# Mutations in a minibinder against a bacterial DUF4440 domain-containing protein

The target was a bacterial DUF4440 domain-containing protein.

Target sequence: MKKTFKAILILGLCICSCKKSLTSSNQNLITNDSLQLVELILDREQAMIKKDVDLVMSQFSDDATWINSQGYLFEGKRELGKFHSMFFENDSLNYYYEIGIPKIRFLDHNSALAYYSWKMFWIKKENPADTTFKEIGLMTLNAQKEKGKWQWTAITNQHTPWFFNEVKPVQIE

Starting binder sequence: MKEYARKMLEMKNKQQLIQLYQDMTYSVYDEPQDTSWLESKSREELVEIVMKLIEDHGLYGFFL

The two are predicted to dock like this:
Amino acid sequence: MKKTFKAILILGLCICSCKKSLTSSNQNLITNDSLQLVELILDREQAMIKKDVDLVMSQFSDDATWINSQGYLFEGKRELGKFHSMFFENDSLNYYYEIGIPKIRFLDHNSALAYYSWKMFWIKKENPADTTFKEIGLMTLNAQKEKGKWQWTAITNQHTPWFFNEVKPVQIE
Amino acid sequence: MKEYARKMLEMKNKQQLIQLYQDMTYSVYDEPQDTSWLESKSREELVEIVMKLIEDHGLYGFFL
């Protein structure tokens, strides 16, 4: 009987919680632009799985930059394309990915930062059950919207320190 | 990728090479490795030690 009145209170809390939660947690509004940027990230990971250089490069502006996990700067589509082509040439190993939930931060209606964590598992082509090594890291991506189309303009890819294994790569504070 | 990786290693100092070795071995073995034995090596020796590790395990993913 008294739990029936708590059910009304729970319904009221649900209504208030939903409105309050949407108001107070809507600092990260889901927009059509947010969905497009998340789709670009998912498309990039599929292009990396397919090892399709043209598909990877289609997402970059002509003057895009890339800082690799070793801290080296690559500039422009030609250098980025050559870099990805060399990365895809591997006779003995393949890989698969897991990514964390992307975070999108809009600077204005045409500019954004995106962040996502990644885990890469390297496997032997001749024995795919045998994981050779794994890598963990974080992507930071700068995006610009031109004529309704989002493109990546600057990327920094970095490994996370392994000695912080108690700190999961997907936990960003 | 081999010549590219070597070129990047040759631009690193000793502490960077030891740190990279540690990161790579952790990636391979899933546990910290003792790197104290690397402290006595020259920078040039460390380049070759890291290159051997890369080649033995195919660690070219570290350069993406």
């Amino acid at each position: 009987m008294k739990k029936t009145f708590k059910a009304i209170l729970i319904l009221g809390l649900c209504i208030c919680s939903c409105k309050k939660s949407l108001t107070s947690s809507n600092q990260n509004l889901i927009t059509n632009d947010s969905l497009q940027l998340v789709e670009l990230i998912l498309d990039r990971e599929q292009a990396m799985i397919k090892k399709d250089v043209d598909l990877v490069m289609s997402q970059f502006s002509d003057d895009a930059t890339w800082i690799n996990s070793q801290g080296y700067l690559f500039e422009g589509k030609r250098e980025l394309g050559k870099f990805h082509s060399m990365f895809f040439e591997n006779d003995s190993l393949n890989y698969y990915y897991e990514i964390g939930i992307p975070k999108i931060r809009f600077l204005d209606h045409n500019s954004a930062l995106a962040y996502y964590s990644w885990k890469m598992f390297w496997i032997k082509k001749e024995n795919p059950a045998d994981t050779t090594f794994k890598e963990i890291g974080l992507m930071t991506l700068n995006a610009q919207k031109e004529k309704g189309k989002w493109q990546w303009t600057a990327i920094t890819n970095q490994h996370t320190p392994w000695f912080f294994n108690e700190v999961k790569p997907v936990q960003i504070e | 990728m081999k010549e590219y990786a070597r070129k990047m290693l040759e631009m690193k100092n000793k502490q960077q090479l030891i740190q990279l070795y540690q990161d790579m071995t952790y990636s391979v073995y899933d546990e910290p490795q003792d790197t104290s034995w690397l402290e006595s090596k020259s920078r040039e020796e460390l380049v070759e030690i890291v290159m051997k590790l890369i080649e033995d395990h195919g660690l070219y993913g570290f350069f993406l």

All structures and binding outcomes described here came from computational prediction, and none was measured.

## The binder's C-terminal end

The first design carried p.Phe62Tyr, in binder helix 5, where phenylalanine had rested against target Phe133, Glu135 and His159. The result was a predicted loss. Tyr62 added a backbone hydrogen bond to Glu135 but left Phe133, and binder Ser27 and Asp30 lost their bonds to target Lys134, which may have outweighed the addition. The starting binder remained the parent sequence, the best so far and the basis for the next design.

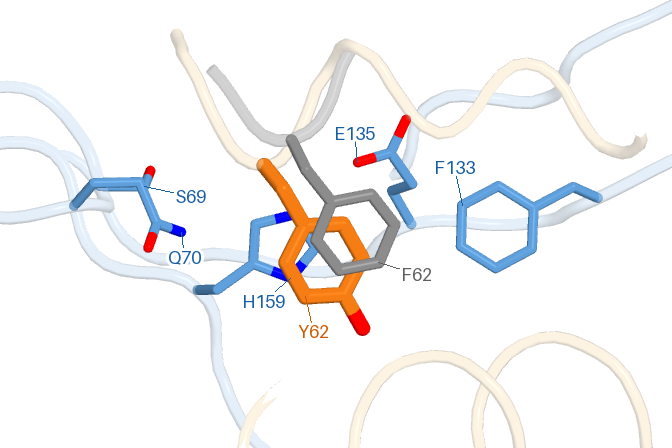
The p.Phe62Tyr site with target Phe133, Glu135 and His159; in close-ups the old side chain is gray, the new one orange and target residues blue. Only one of the repeated predictions is pictured each time, with dashes for its possible hydrogen bonds; some don't hold up in repeat predictions, and the text doesn't count them.

In p.Leu64Tyr, the mutation fell on the binder's terminal leucine, which had contacted target Trp66, Phe83 and Phe87. It brought a predicted gain and entered the parent sequence. Tyr64 kept those neighbors, reached Met48 and hydrogen-bonded to Arg44 and His84, while its backbone bonded to Ser69 and Asn157. A ring with a polar tip probably suited this pocket of greasy walls and hydrogen-bonding groups.

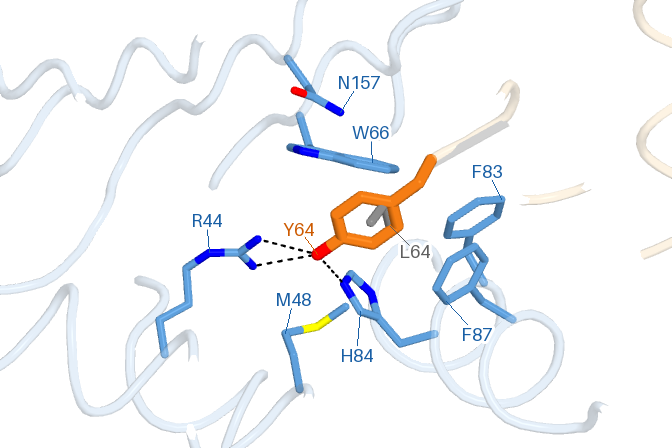
The p.Leu64Tyr site with target Arg44, Met48, Trp66, Phe83, His84 and Phe87.

The design p.Tyr4Leu + p.Leu20Met + p.Phe62Trp + p.Tyr64His altered both aromatics just examined, along with Tyr4, which lay against target Phe74, Phe83 and Met86, and Leu20, which grazed target Gln70. A large predicted loss followed. Met20 contacted Gln70, but Leu4 left Met86, Trp62 left Phe133, and His64 retained only Phe83 and Phe87. The poorly filled pocket plausibly contributed, although no mutation was isolated.

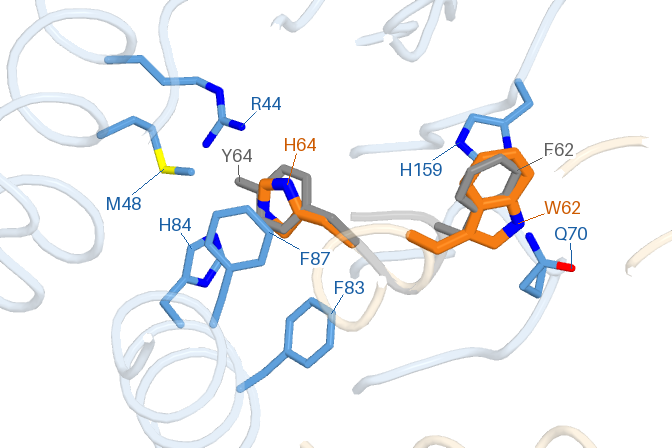
The p.Tyr64His and p.Phe62Trp sites with target Arg44, Gln70, Phe83, Phe87 and His159.

Next came p.Ser27Ile + p.Gly58Val + p.Leu59Trp + p.Tyr64Asp. Besides the pocket tyrosine, it replaced a serine bonded to the target Lys134 backbone, a glycine near target Leu93 and a leucine against target Phe133. The predicted loss was large, and the binder could not be placed reliably. A carboxylate among aromatic walls was one possible cause, and crowding near Phe133 another.

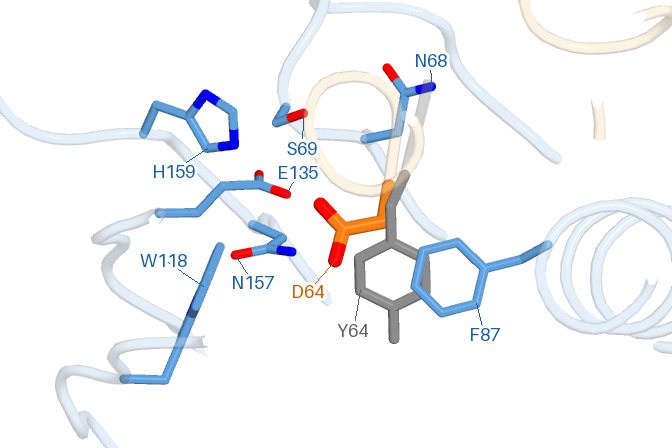
The p.Tyr64Asp site with target Asn68, Ser69, Phe87, Glu135 and Asn157.

## Helix 1 and the loop after helix 2

The mutation p.Met8Phe replaced a helix 1 methionine that touched target Asn68, Gln70 and Tyr72. Predicted binding was essentially unchanged, and the parent sequence stood. Phe8 contacted Gln70 and Tyr72, while binder Met11 lost Tyr72, so the ring may have merely traded one contact for another.

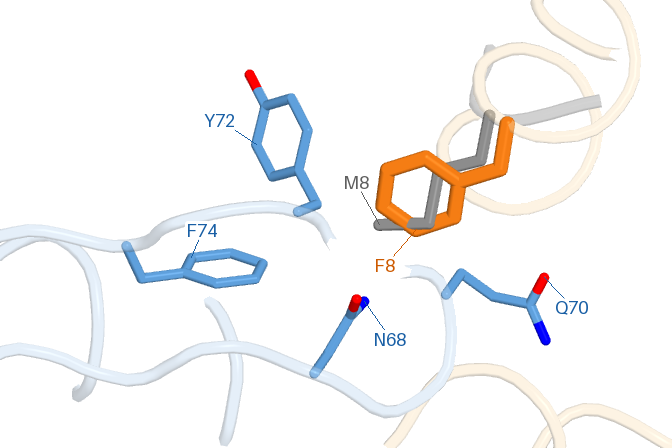
The p.Met8Phe site with target Asn68, Gln70, Tyr72 and Phe74.

With p.Met8Ser, the same methionine beside target Tyr72 gave way to a small polar residue. This too was neutral in the prediction. Ser8 only brushed Gln70, suggesting that the methionine's contacts had contributed little.

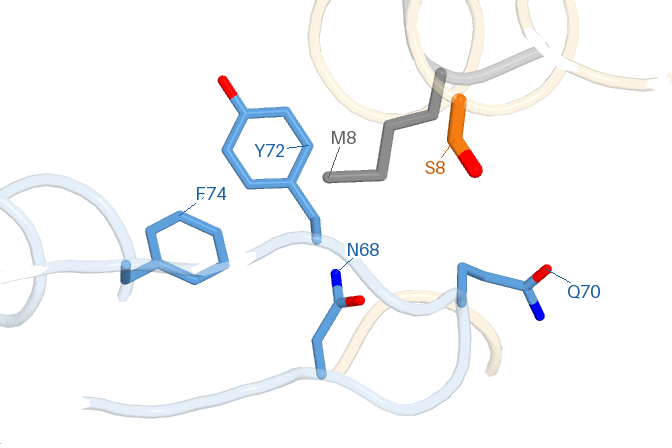
The p.Met8Ser site with target Asn68, Gln70, Tyr72 and Phe74.

The combination p.Tyr4Arg + p.Leu20Ile + p.Phe63Met + p.Tyr64Leu removed Tyr4 from the target Phe74 patch and Tyr64 from its pocket. Leu20 and Phe63 had both lain by target Gln70, with the Phe63 backbone bonded to Asn68. It produced a large predicted loss and no dependable binding geometry. Removing several interface rings together may have left too little to hold the binder.

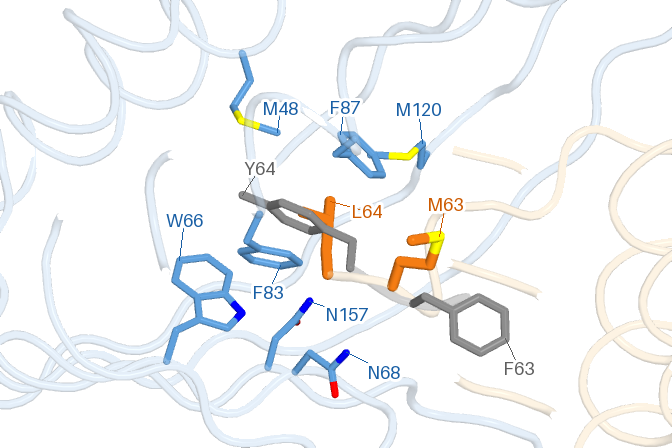
The p.Tyr64Leu and p.Phe63Met sites with target Met48, Trp66, Asn68, Phe83 and Phe87.

A charge reversal, p.Asp30Lys, affected the binder loop residue that formed a salt bridge with target Lys134. The outcome was a large predicted loss. Lys30 found no lasting partner, and the backbone pairing of binder Ser27 with Lys134 disappeared. New contacts near the binder's C-terminus did not compensate. Repulsion between the lysines probably loosened this edge of the interface.

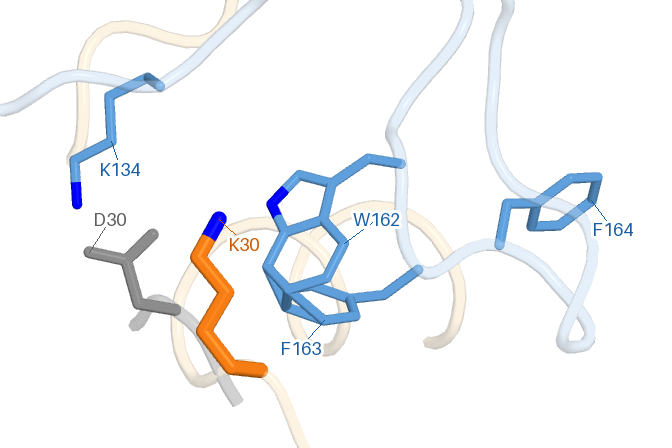
The p.Asp30Lys site with target Lys134, Trp162, Phe163 and Phe164.

In p.Met8Asn, an amide replaced the methionine lying against target Asn68, Gln70 and Tyr72. Neither a predicted gain nor a loss emerged, and methionine was kept. Asn8 hydrogen-bonded to Asn68 and touched the other two. The position appeared tolerant of both size and polarity.

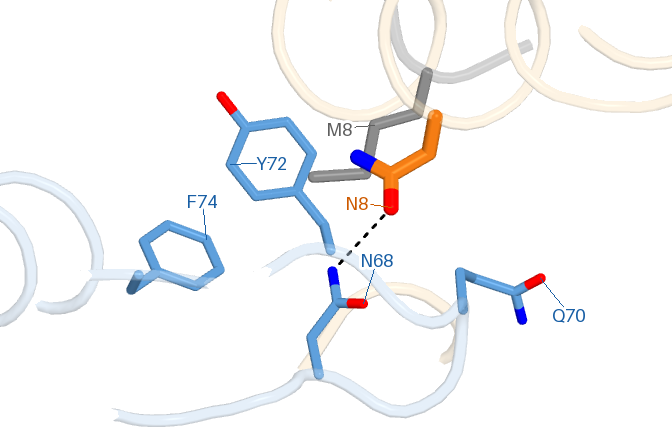
The p.Met8Asn site with target Asn68, Gln70, Tyr72 and Phe74.

## Contacts around the target's Phe133 strand

The design p.Ser27Ala + p.Asp30Glu + p.Gly58Asp + p.Phe62Tyr changed both binder partners of target Lys134, the glycine near target Leu93 and the ring against target Phe133, Glu135 and His159. It gave a predicted gain and became the parent sequence. Ala27 met Phe133 and kept the backbone pairing with Lys134, while the longer Glu30 lay along that lysine and preserved the salt bridge. Asp58 hydrogen-bonded to target Asn90 and contacted Leu93. Tyr62, unfavorable alone in the starting binder, here kept Phe133. Credit could not be assigned to any one mutation.

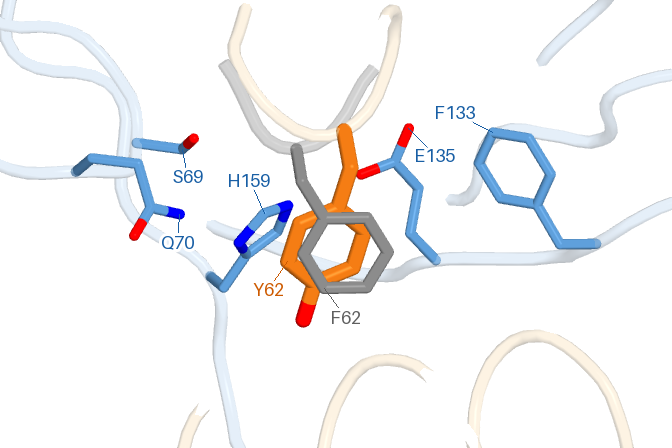
The p.Phe62Tyr site with target Ser69, Gln70, Phe133, Glu135 and His159.

The mutation p.Ala27Met enlarged the helix 2 residue that touched target Phe133 and paired with the Lys134 backbone. This caused a large predicted loss. Met27 gave up both interactions and contacted target Glu135 and Trp162 instead, and binder Glu30 no longer lay along Lys134. The longer side chain probably prevented the helix from approaching the strand closely.

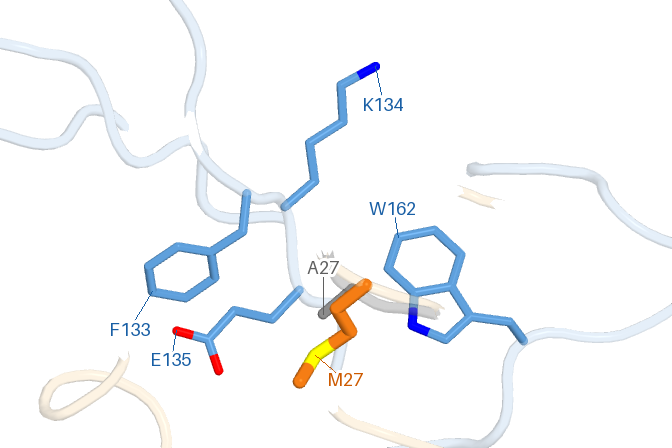
The p.Ala27Met site with target Phe133, Lys134, Glu135 and Trp162.

In p.Tyr4Trp + p.Lys7Ile + p.Leu20Ile + p.Tyr62Arg, the outgoing residues had touched the target's Phe74 patch, Tyr72, Gln70 (faintly) and the Phe133 region, respectively. The design showed a predicted loss, even though Trp4 added Tyr72 and Arg62 formed a salt bridge with target Glu135. Ile7 drew away from Tyr72, and binder Ala27 lost Phe133. The new charge pair may not have repaid the disturbed packing, but individual effects were unresolved.

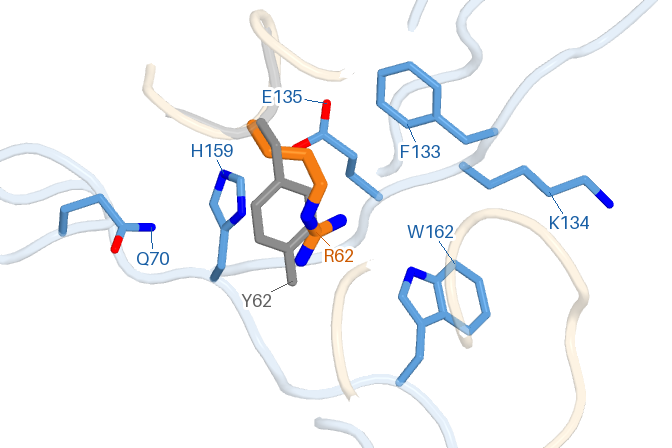
The p.Tyr62Arg site with target Phe133, Lys134, Glu135 and His159.

## The terminal pocket and the Asp58 loop

The reversion p.Tyr64Leu removed the ring that filled the pocket and hydrogen-bonded to target Arg44 and His84. On its own, it led to a predicted loss. Leu64 still touched Met48, Trp66 and Phe87 but lacked Phe83 and both side-chain hydrogen bonds. This mirrored the earlier exchange and supported a need for tyrosine's reach and hydroxyl.

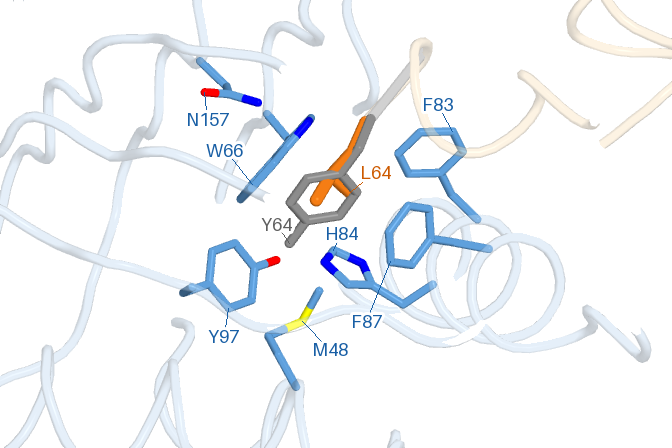
The p.Tyr64Leu site with target Met48, Trp66, Phe83, His84 and Phe87.

With p.Asp58Asn, the binder residue bonded to target Asn90 and resting on Leu93 kept its shape but lost its charge. A large predicted loss resulted. Asn58 made the same contacts, so these did not explain it. Farther away, binder Ala27 lost its backbone pairing with target Lys134 and Glu30 its packing there, hinting at a shift of the whole binder.

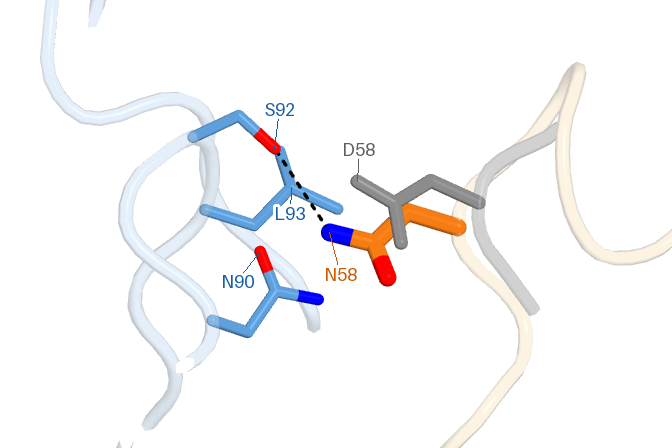
The p.Asp58Asn site with target Asn90, Ser92 and Leu93.

## Helix 4 and the interface margins

The mutation p.Ile54Thr lay in binder helix 4, where isoleucine had no persistent contact with the target. It yielded a predicted gain and was carried into the parent sequence. Thr54 also stayed clear of the target, and the only new contact joined binder Met8 to target Phe83. The contacts offered no clear explanation, though a subtle change in the binder's own packing was possible.

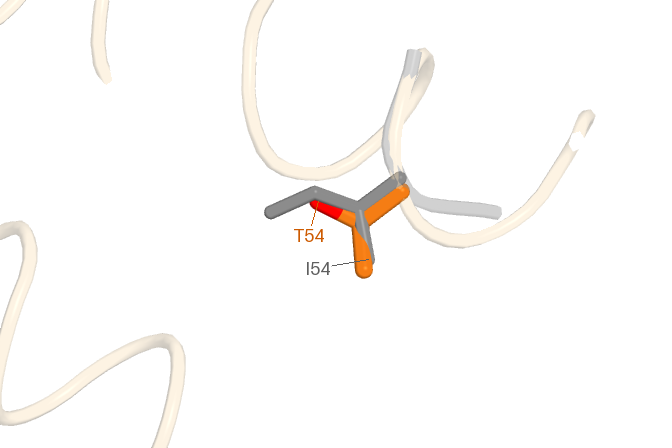
The p.Ile54Thr site, with no target residue close enough to be drawn.

The design p.Tyr4Leu + p.Asp23Glu + p.Asp58Glu + p.Gly61Phe changed the tyrosine on the target Phe74 patch, a noncontacting aspartate, the partner of target Asn90, and a glycine that skimmed target Phe87, Trp122 and Glu135. The predicted loss was large. Leu4 kept its neighbors, Glu58 switched to target Ser92, and Phe61 reached target Phe87, Tyr95 and Met120. However, binder Tyr26 lost target Trp162 and Ala27 lost Phe133. The added bulk may have displaced helix 2, although no mutation was tested separately.

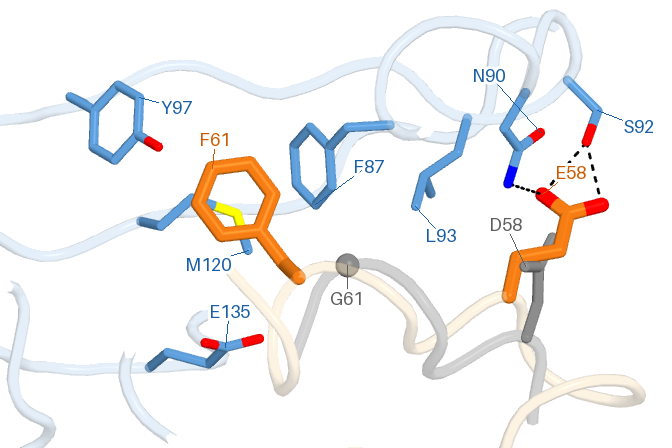
The p.Gly61Phe and p.Asp58Glu sites with target Phe87, Asn90, Ser92, Leu93 and Met120.

In p.Asp23Phe + p.Ala27Tyr + p.Val28Asn + p.Gln33Asn, only Ala27 had engaged the target firmly, at Phe133 and Lys134, while Val28 had grazed target Thr132 and Phe133. The combination incurred a large predicted loss. Phe23 reached target Pro161, but the other new residues made no consistent contacts. The detachment of Tyr27 fitted the idea that this position had little room.

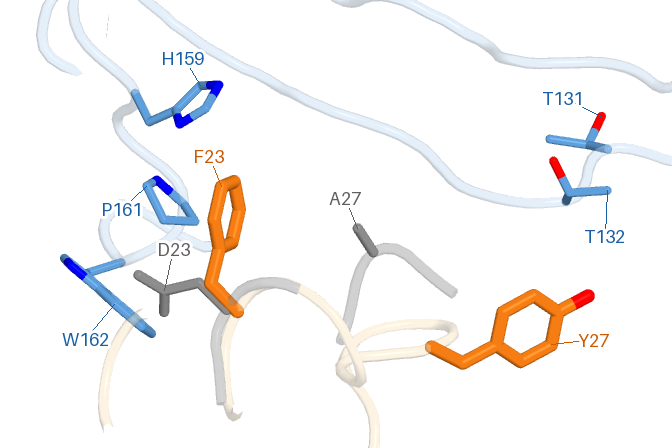
The p.Ala27Tyr and p.Asp23Phe sites, with the old binder laid onto the new pose, beside target Thr132, His159, Pro161 and Trp162.

The single mutation p.Ala27Glu put an acid in place of the alanine beside target Phe133 and Lys134. It ended in a large predicted loss. Glu27 touched Lys134 without forming a salt bridge or keeping the backbone pairing, and binder Glu30 lost its own bridge. Because uncharged methionine had also fared badly, size was the likelier shared cause.

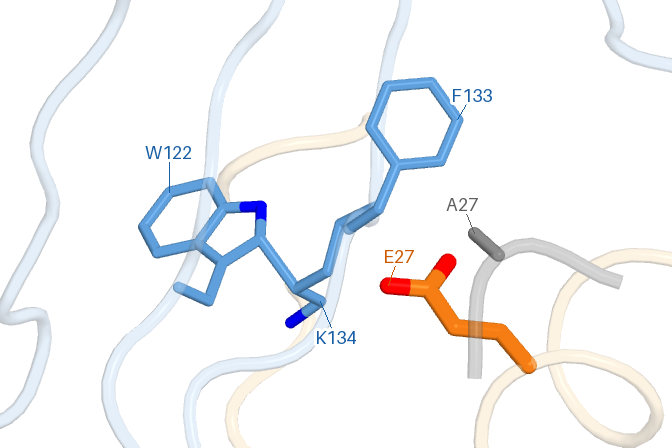
The p.Ala27Glu site with target Trp122, Phe133 and Lys134.

The design p.Gln19Arg + p.Asp58Asn + p.Tyr62Phe + p.Tyr64Ile replaced a glutamine that grazed target Phe163, the partner of target Asn90, the ring beside target His159 and the pocket tyrosine. It gave a large predicted loss, with no trustworthy placement of the binder. Asn58 had already been costly alone, and isoleucine could not supply the hydrogen bonds of Tyr64, so both probably contributed.

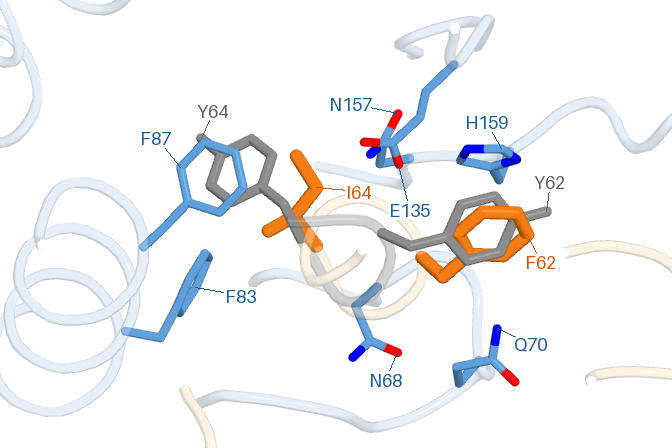
The p.Tyr64Ile and p.Tyr62Phe sites with target Asn68, Gln70, Phe83, Phe87, Glu135 and His159.

## The resulting interface

The best design carried p.Ser27Ala + p.Asp30Glu + p.Ile54Thr + p.Gly58Asp + p.Phe62Tyr + p.Leu64Tyr. It showed a large predicted gain over the starting binder, and its interface was modelled with confidence.

Final binder sequence: MKEYARKMLEMKNKQQLIQLYQDMTYAVYEEPQDTSWLESKSREELVEIVMKLTEDHDLYGYFY

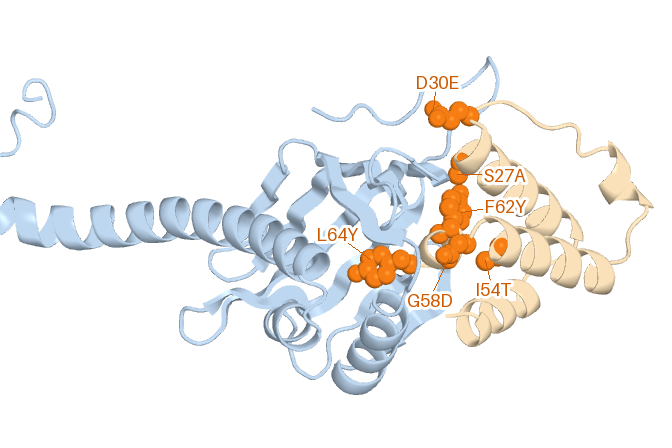
The final complex, with the target pale blue, the binder pale orange and side chains that differ from the start shown as orange spheres.

The predictions favored tyrosine at binder position 64, with its ring among target Met48, Trp66, Phe83 and Phe87 and its hydroxyl toward Arg44 and His84. Along the target's Phe133 and Lys134 strand, they favored a small residue at binder position 27, allowing backbone pairing, and an acid at 30 for the salt bridge. Aspartate was preferred to asparagine at binder position 58, and threonine to isoleucine at 54, both for unclear reasons.

Binder position 62 accommodated phenylalanine or tyrosine against target Phe133, Glu135 and His159, depending on context. Binder Tyr4 and Phe63 were retained but never mutated alone, whereas position 8 accepted varied side chains. The predictions argued against bulk at 27, positive charge at 30 and a smaller residue at 64, and against extra contacts obtained at the expense of the binder's hold on target Phe133 and Lys134.